# Reshaping a minibinder for a PBECR4 domain-containing protein

Our target, from a PBECR4 domain-containing protein of Bacilli: MDSDTTLQSTLEDYQEKFCNKKCLLELNYKKMNDVIVVFSETDLHHLLGLHYVLPKNIYANKSIEMIKNKELLISDLSEHQDFFKMFSRFKNYNFIEKVFYGKEINICVVDKDIPPNRMKLKLVIYETTGRTAIVLGLRKINDSYKLVTLHESDSRKYNKARRTTIKNIKWLD

Our starting design, a helical minibinder of 76 residues: MPRAYRRALRRAFGRAERRVTNPEIRREFRRFADASERALRRRVSNPRTSRRRLKLYFRAPVWFAFWLVQFDRRRS

Folding the sequences together gives this model.
């Protein structure tokens, strides 16, 4: 049985660095100044774009189980007509670490200031490089925030958005 | 011109494969390359596929191939 080292390695990295941990983001924004982020392995279903290349009846918990069991191979996903949508997210996986473990990304847009917001995100953390923005989007679920999207956008989408800053990032016990 | 895309894809994969050093990643790369060539052939044969979409079906697997070379370096 052939292994899928790329997907399995990515899942293992996320489990090690993020899962079962809570991260406090302190924002410079009065109505939303303390953001508790929680992480689960099922986050990767949407963050890696697996939903673009899997049948709709395969939900996040099943897709992660398939990665663990080596039932989900990159070669099979590459045959899907929407593979480019999946890869556009997957190639940016390391941005998540850059946000939460690095100290370089402190610009964000909150709630009502997020430009066209069909996903109903509460927080967007992004970095621009030329005409491209790498965007990490969070939604509020109960009393916590969860990562729900990782994607590329035209950087001009954020040119006129009112921005705020992340003042501090604290990993909680 | 459709056969030109498939030939160009094969050449790009050959260049990327030569840069991969980890044997497990090289094996995954070969499976991906074979699958991508089959998928491109199907899309070239489909008259509903626009030229713009054909370029994306070529470019995405090429981008992944060279991204996988960088992934290999992190694992080396």
């Amino acid at each position: 049985m052939d292994s899928d080292t790329t997907l399995q390695s990515t899942l293992e990295d996320y489990q090690e660095k993020f899962c079962n941990k809570k991260c406090l983001l302190e924002l410079n924004y009065k109505k939303m100044n303390d953001v508790i982020v929680v992480f689960s392995e099922t986050d990767l279903h949407h963050l890696l774009g697996l939903h673009y290349v899997l049948p709709k009846n395969i939900y996040a918990n099943k897709s992660i189980e398939m990665i663990k069991n080596k039932e989900l191979l990159i070669s099979d996903l590459s045959e899907h007509q929407d593979f480019f949508k999946m890869f556009s997210r997957f190639k940016n996986y390391n941005f998540i670490e850059k946000v939460f473990y690095g100290k370089e990304i402190n610009i964000c847009v909150v709630d009502k200031d997020i430009p066209p917001n069909r996903m109903k995100l509460k927080l967007v953390i992004y970095e621009t490089t030329g005409r491209t923005a790498i965007v990490l989007g969070l939604r509020k679920i109960n009393d916590s925030y969860k990562l729900v999207t990782l994607h590329e956008s035209d950087s001009r989408k954020y040119n006129k958005a009112r921005r705020t800053t992340i003042k501090n990032i604290k990993w909680l016990d | 011109m459709p056969r030109a895309y498939r030939r160009a894809l094969r050449r790009a994969f050959g260049r990327a494969e030569r840069r991969v050093t980890n044997p497990e990643i090289r094996r995954e790369f070969r499976r991906f390359a074979d699958a991508s060539e089959r998928a491109l052939r199907r899309r070239v044969s489909n008259p509903r596929t626009s030229r713009r979409r054909l370029k994306l079906y070529f470019r995405a697997p090429v981008w992944f191939a060279f991204w996988l070379v960088q992934f290999d370096r992190r694992r080396s």

Let's look at the site. The target offers a hydrophobic patch of Ile74, Phe83, Phe84, Phe87 and Phe90, bordered by Ser78, Glu79, Lys91 and a polar stretch from Ser3 to Thr6. The binder covers it with its second and third helices.

Every structure and binding effect here is computed, and none is measured. Each mutant is made from the best design so far, which we call the working design, and is compared with it.

## 1. Glu28Trp + Leu56Tyr + Tyr57His

Our first mutant is predicted to bind more weakly. In the starting design, Glu28 hydrogen-bonds to the target's Thr6, while Leu56 and Tyr57 rest against target Phe84 and Gln81. The mutant cannot be placed reliably, so its contacts are unknown. A bulky tryptophan may disrupt the bonds to Thr6, but any of these edits could be responsible. We keep none.

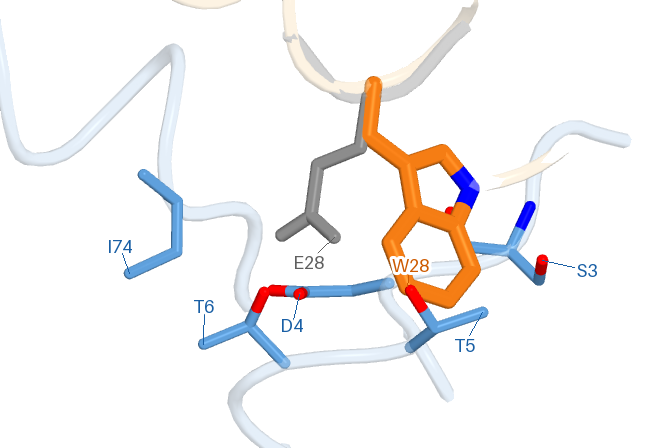
Glu28Trp, laid onto the earlier design's pose near target Asp4, Thr6 and Ile74, with the old side chain gray, the new one orange and target residues blue. These views use one predicted model apiece and draw its polar contacts as dashes; the text follows the consensus of the predictions, so the two can differ.

## 2. Arg43Leu + Leu56Met + Arg74Lys

Predicted binding weakens, and the working design stays. Binder Arg43 donates a hydrogen bond to the backbone of target Glu79, which a leucine side chain cannot do. Leu56 lies on target Phe84, and Arg74 only grazes target Asn94. With no dependable model of the new complex, that hydrogen bond is only a suspect.

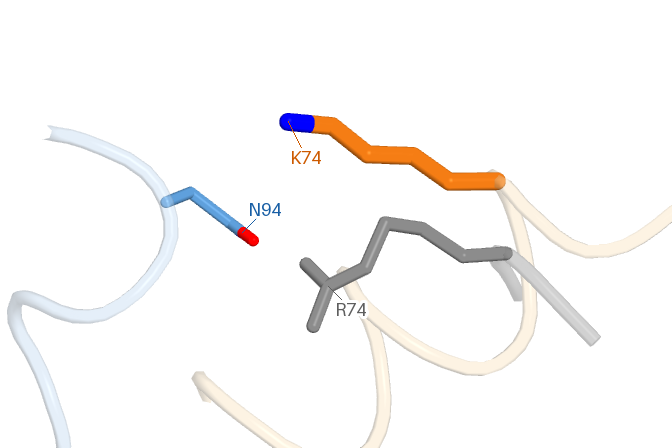
Arg74Lys beside the target's Asn94.

## 3. Glu28Asn + Arg31Leu + Ala35Tyr

This mutant is predicted to bind far more weakly, so we leave it. All three edits fall on the second helix, where Glu28 and Arg31 hydrogen-bond to target Thr6 and Ser3, and Ala35 sits against target Ser75. Lost polar contacts or crowding by tyrosine are plausible causes, though the mutant's position is too uncertain to tell.

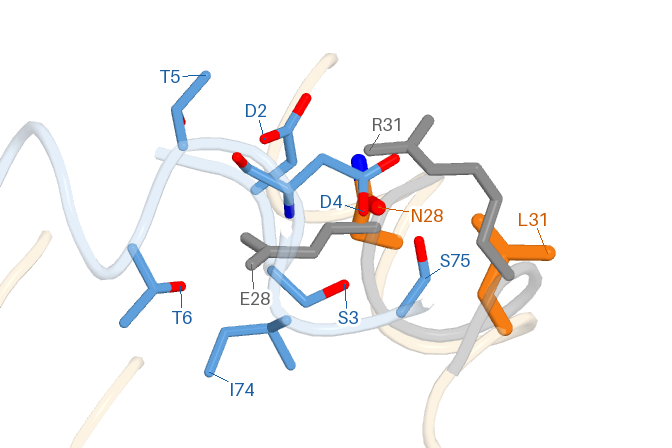
Glu28Asn + Arg31Leu near target Ser3, Asp4, Thr6 and Ser75.

## 4. Trp67Tyr

This single edit gives weaker predicted binding. On the binder's third helix, Trp67 spans target Thr6, Phe87, Phe90 and Lys91, and hydrogen-bonds to that lysine's backbone. With tyrosine, no clear binding arrangement emerges. The design as it stands seems to rely on the larger ring, and tryptophan stays.

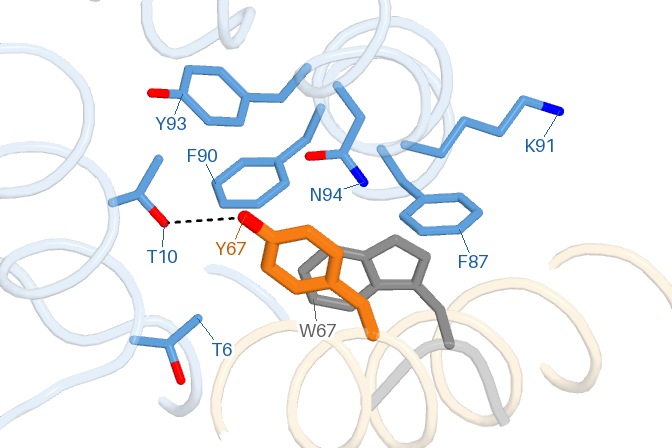
Trp67Tyr among target Thr6, Phe87, Phe90 and Lys91.

## 5. Glu28Lys + Arg31Leu + Arg42Lys

Here the prediction is much weaker binding, and we discard the edits. They reverse the charge of the residue bonded to target Thr6, remove the donor to target Ser3, and shorten the salt-bridge partner of target Glu79. You might expect lysine to help, since binder Glu28 lies near the target's acidic Asp4. No net benefit appears, and without a trustworthy structure we cannot say why.

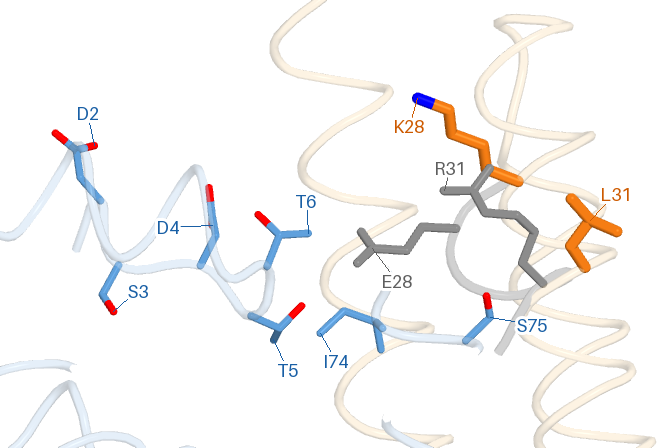
Glu28Lys + Arg31Leu facing target Ser3, Asp4, Thr6 and Ile74.

## 6. Trp63Glu

With Trp63Glu, the binder is predicted to bind far more tightly. The tryptophan, on the third helix, leans on target Phe87. Glutamate keeps that contact and also lies along target Lys91, forming a salt bridge with it. Elsewhere, binder Arg31 gains a salt bridge to target Asp4.

The likely lesson is that this position straddles the patch's edge, where glutamate's carbons can meet a ring while its charged tip meets a lysine. This becomes the working design.

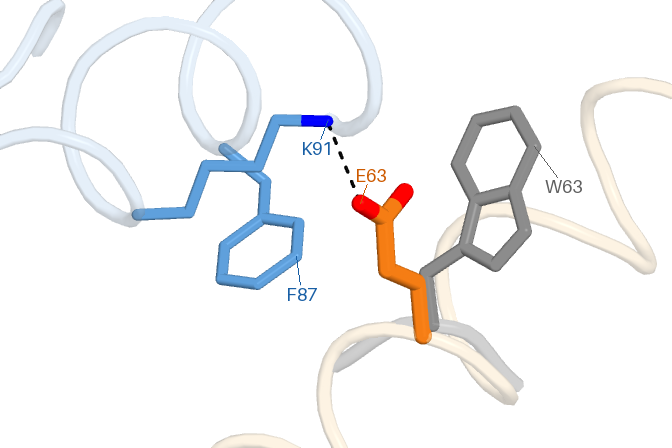
Trp63Glu next to target Phe87 and Lys91.

## 7. Ala39Gly

Removing this one methyl group weakens predicted binding. Ala39, on the second helix, fits against target Glu79, which glycine hardly reaches. Glycine also tends to destabilize helices, so both packing and rigidity may suffer. We keep alanine.

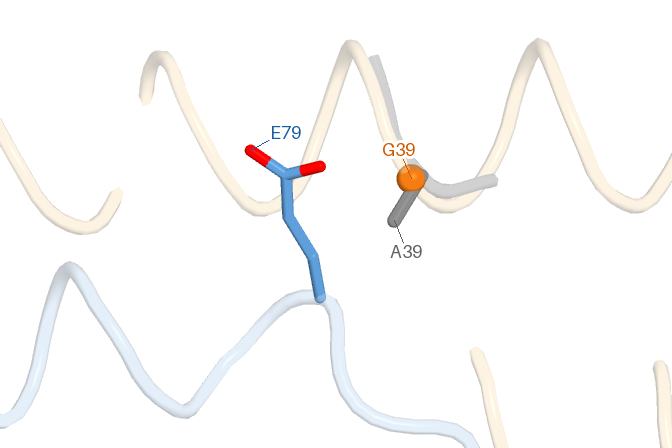
Ala39Gly opposite the target's Glu79.

## 8. Tyr5Asp + Arg43Ala + Trp67Tyr

This combination is predicted to bind much more weakly and is dropped. Binder position 5, on the first helix, has no lasting contact with the target in either form. Ala43 loses the hydrogen bond to target Glu79. Tyr67 keeps target Phe90 and bonds to target Thr10, but gives up packing against Thr6, Phe87 and Lys91. Losses at either position could contribute.

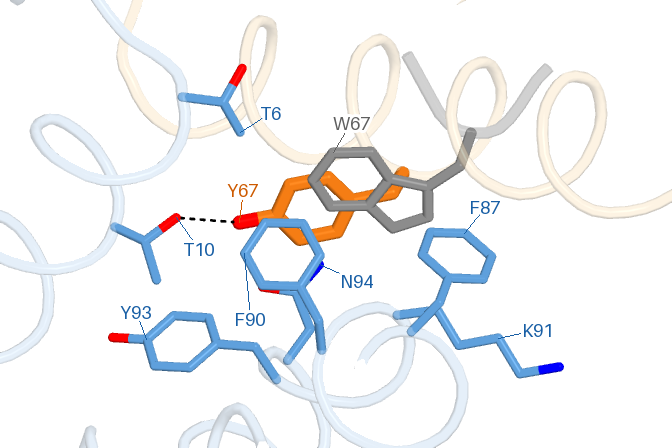
Trp67Tyr with target Thr6, Thr10, Phe87, Phe90 and Lys91.

## 9. Trp67Tyr

On its own, Trp67Tyr now leaves predicted binding about the same, and the working design stands. Tyrosine loses target Thr6 but still covers Phe87, Phe90 and Lys91. The only difference from mutant 4 is binder Glu63, whose salt bridge may steady the interface enough to tolerate a smaller ring. This also suggests that mutant 8's decline involves its other edits.

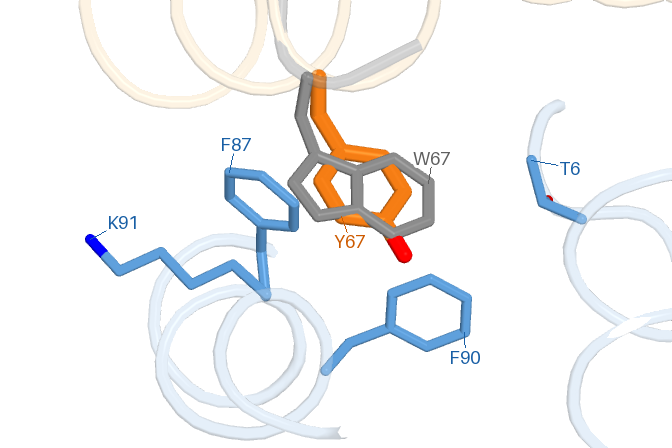
Trp67Tyr beside target Thr6, Phe87, Phe90 and Lys91.

## 10. Arg31Gln + Arg38Tyr + Ala39Ser

Predicted affinity falls sharply. In the working design, Arg31 and Arg38 form salt bridges with target Asp4 and Glu79. Both bridges disappear, as does the hydrogen bond to target Ser3, and binder Ser39 only brushes target Ser78 and Glu79. A looser hold on these acidic residues is a reasonable explanation, although we cannot separate the edits. None goes forward.

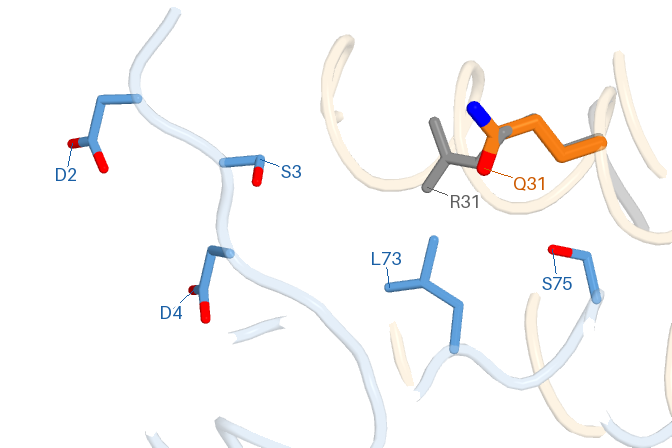
Arg31Gln near target Ser3, Asp4, Leu73 and Ser75.

## 11. Arg38Asp + Glu63Lys + Phe71Ala

The binder is predicted to bind far more weakly with these edits, so we set them aside. There is no convincing placement to inspect, but the old contacts are suggestive. Asp38 would face target Glu79 and Lys63 would face target Lys91, turning attractions into repulsions. Ala71 also lacks the ring that covers target Thr5, Thr6 and Ser9.

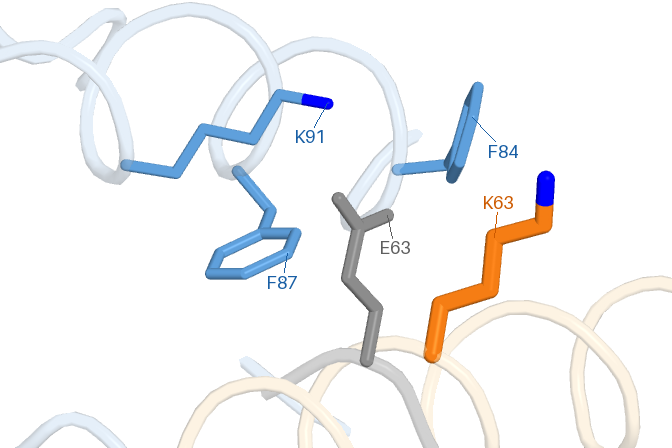
Glu63Lys with target Phe84, Phe87 and Lys91.

## 12. Ser36Gly + Pro61Leu + Leu68Met

This mutant is predicted to bind more tightly and becomes the working design. Binder Pro61 has no stable contact, whereas leucine reaches target Phe83. Replacing proline may also make the third helix more regular. Positions 36 and 68 still just skim target Ser78 and Thr6. Meanwhile, binder Tyr57 gains a hydrogen bond to the backbone of target Ser78, and Arg31 loses its bridge to target Asp4. Leu61 offers an appealing explanation, but the credit belongs to the group.

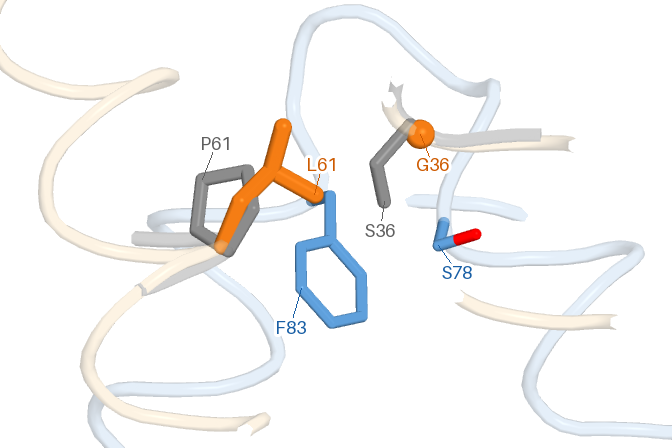
Pro61Leu + Ser36Gly by target Phe83 and Ser78.

## 13. Glu24His + Arg53Met + Trp67Phe

Much weaker binding is predicted, and we adopt nothing. His24 replaces an acid near target Asp2 and Asp4, trading a hydrogen bond to Ser3 for one to Asp4. Met53 stays on target Phe84 but loses the salt bridge to target Asp82. Phe67 keeps target Phe87 and Phe90 while exchanging Thr6 for Lys91. The lost bridge may matter, and relieving like-charge neighbors evidently guarantees no gain.

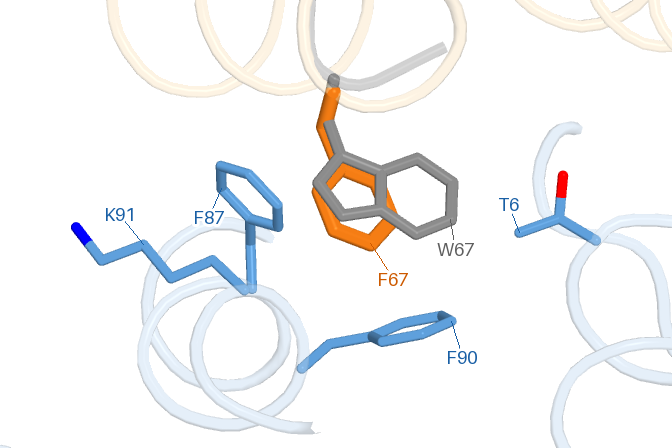
Trp67Phe among target Thr6, Phe87, Phe90 and Lys91.

## 14. Trp67Tyr

The tyrosine mutant is predicted to bind about as tightly as the working design. It keeps target Phe87 and Phe90, releases Thr6 and picks up Lys91. Phenylalanine makes the same exchange in mutant 13, so that shift alone probably does not explain the decline there. We retain tryptophan.

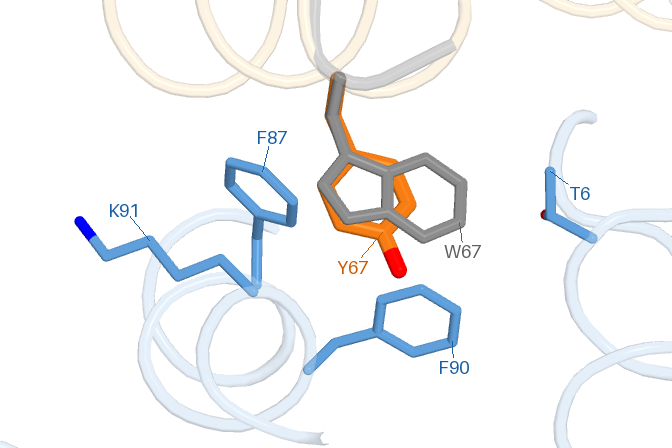
Trp67Tyr facing target Thr6, Phe87, Phe90 and Lys91.

## 15. Arg31Ala + Arg42Tyr + Met68Thr

Together, these edits tighten predicted binding, and we carry them forward. By now the replaced side chains make only glancing contacts: Arg31 around target Asp4 and Ser75, Arg42 with target Glu79, and Met68 with target Thr6. Their replacements touch little or nothing, so direct contacts do not explain the gain.

The binder may instead settle differently. Its Phe32 gains contact with target Ser75 and a backbone hydrogen bond to Ser78, and its Arg75 bonds to target Ser3, although binder Ala35 and Phe64 lose some packing.

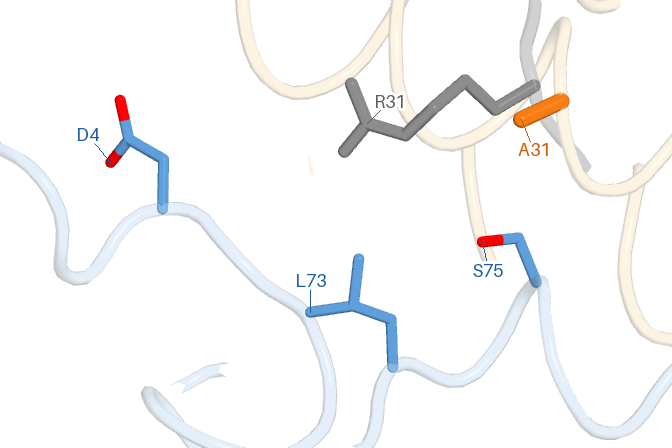
Arg31Ala near target Asp4, Leu73 and Ser75.

## What this target wants

The best design is mutant 15, which is predicted to bind far more tightly than the start. It carries Arg31Ala + Ser36Gly + Arg42Tyr + Pro61Leu + Trp63Glu + Leu68Thr.

Its sequence: MPRAYRRALRRAFGRAERRVTNPEIRREFRAFADAGERALRYRVSNPRTSRRRLKLYFRALVEFAFWTVQFDRRRS

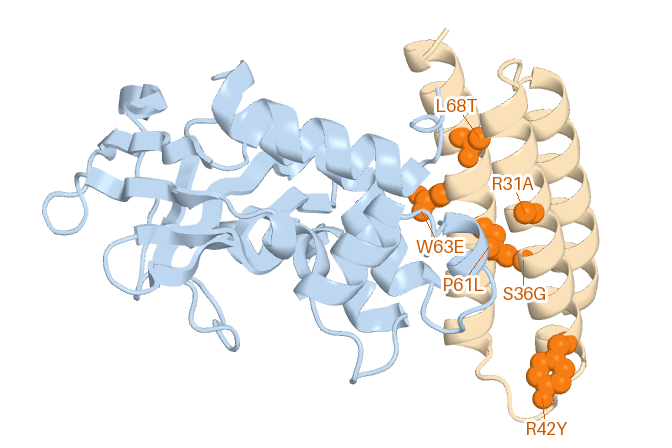
The whole final complex, with the target pale blue, the binder pale orange and side chains that differ from the start as orange spheres.

The predictions favor a hydrophobic center, with binder Phe32, Leu56, Tyr57, Ala60, Leu61, Phe64 and Trp67 covering the target's phenylalanine-rich patch. Position 67 suits a large aromatic ring, and tyrosine serves about as well once Glu63 is present.

Around that center, they favor matched polar partners. The clearest case is binder Glu63 against target Lys91. Less directly, they support keeping Glu28 on target Thr6, Arg43 on the backbone of target Glu79, and Arg53 on target Asp82. Binder position 39 prefers alanine to glycine, while the arginines at 31 and 42 are dispensable in the final setting.

Finally, the predictions argue against reversing paired charges or stripping several polar contacts at once. They favor covering the target's rings and meeting the charges beside them with their opposites.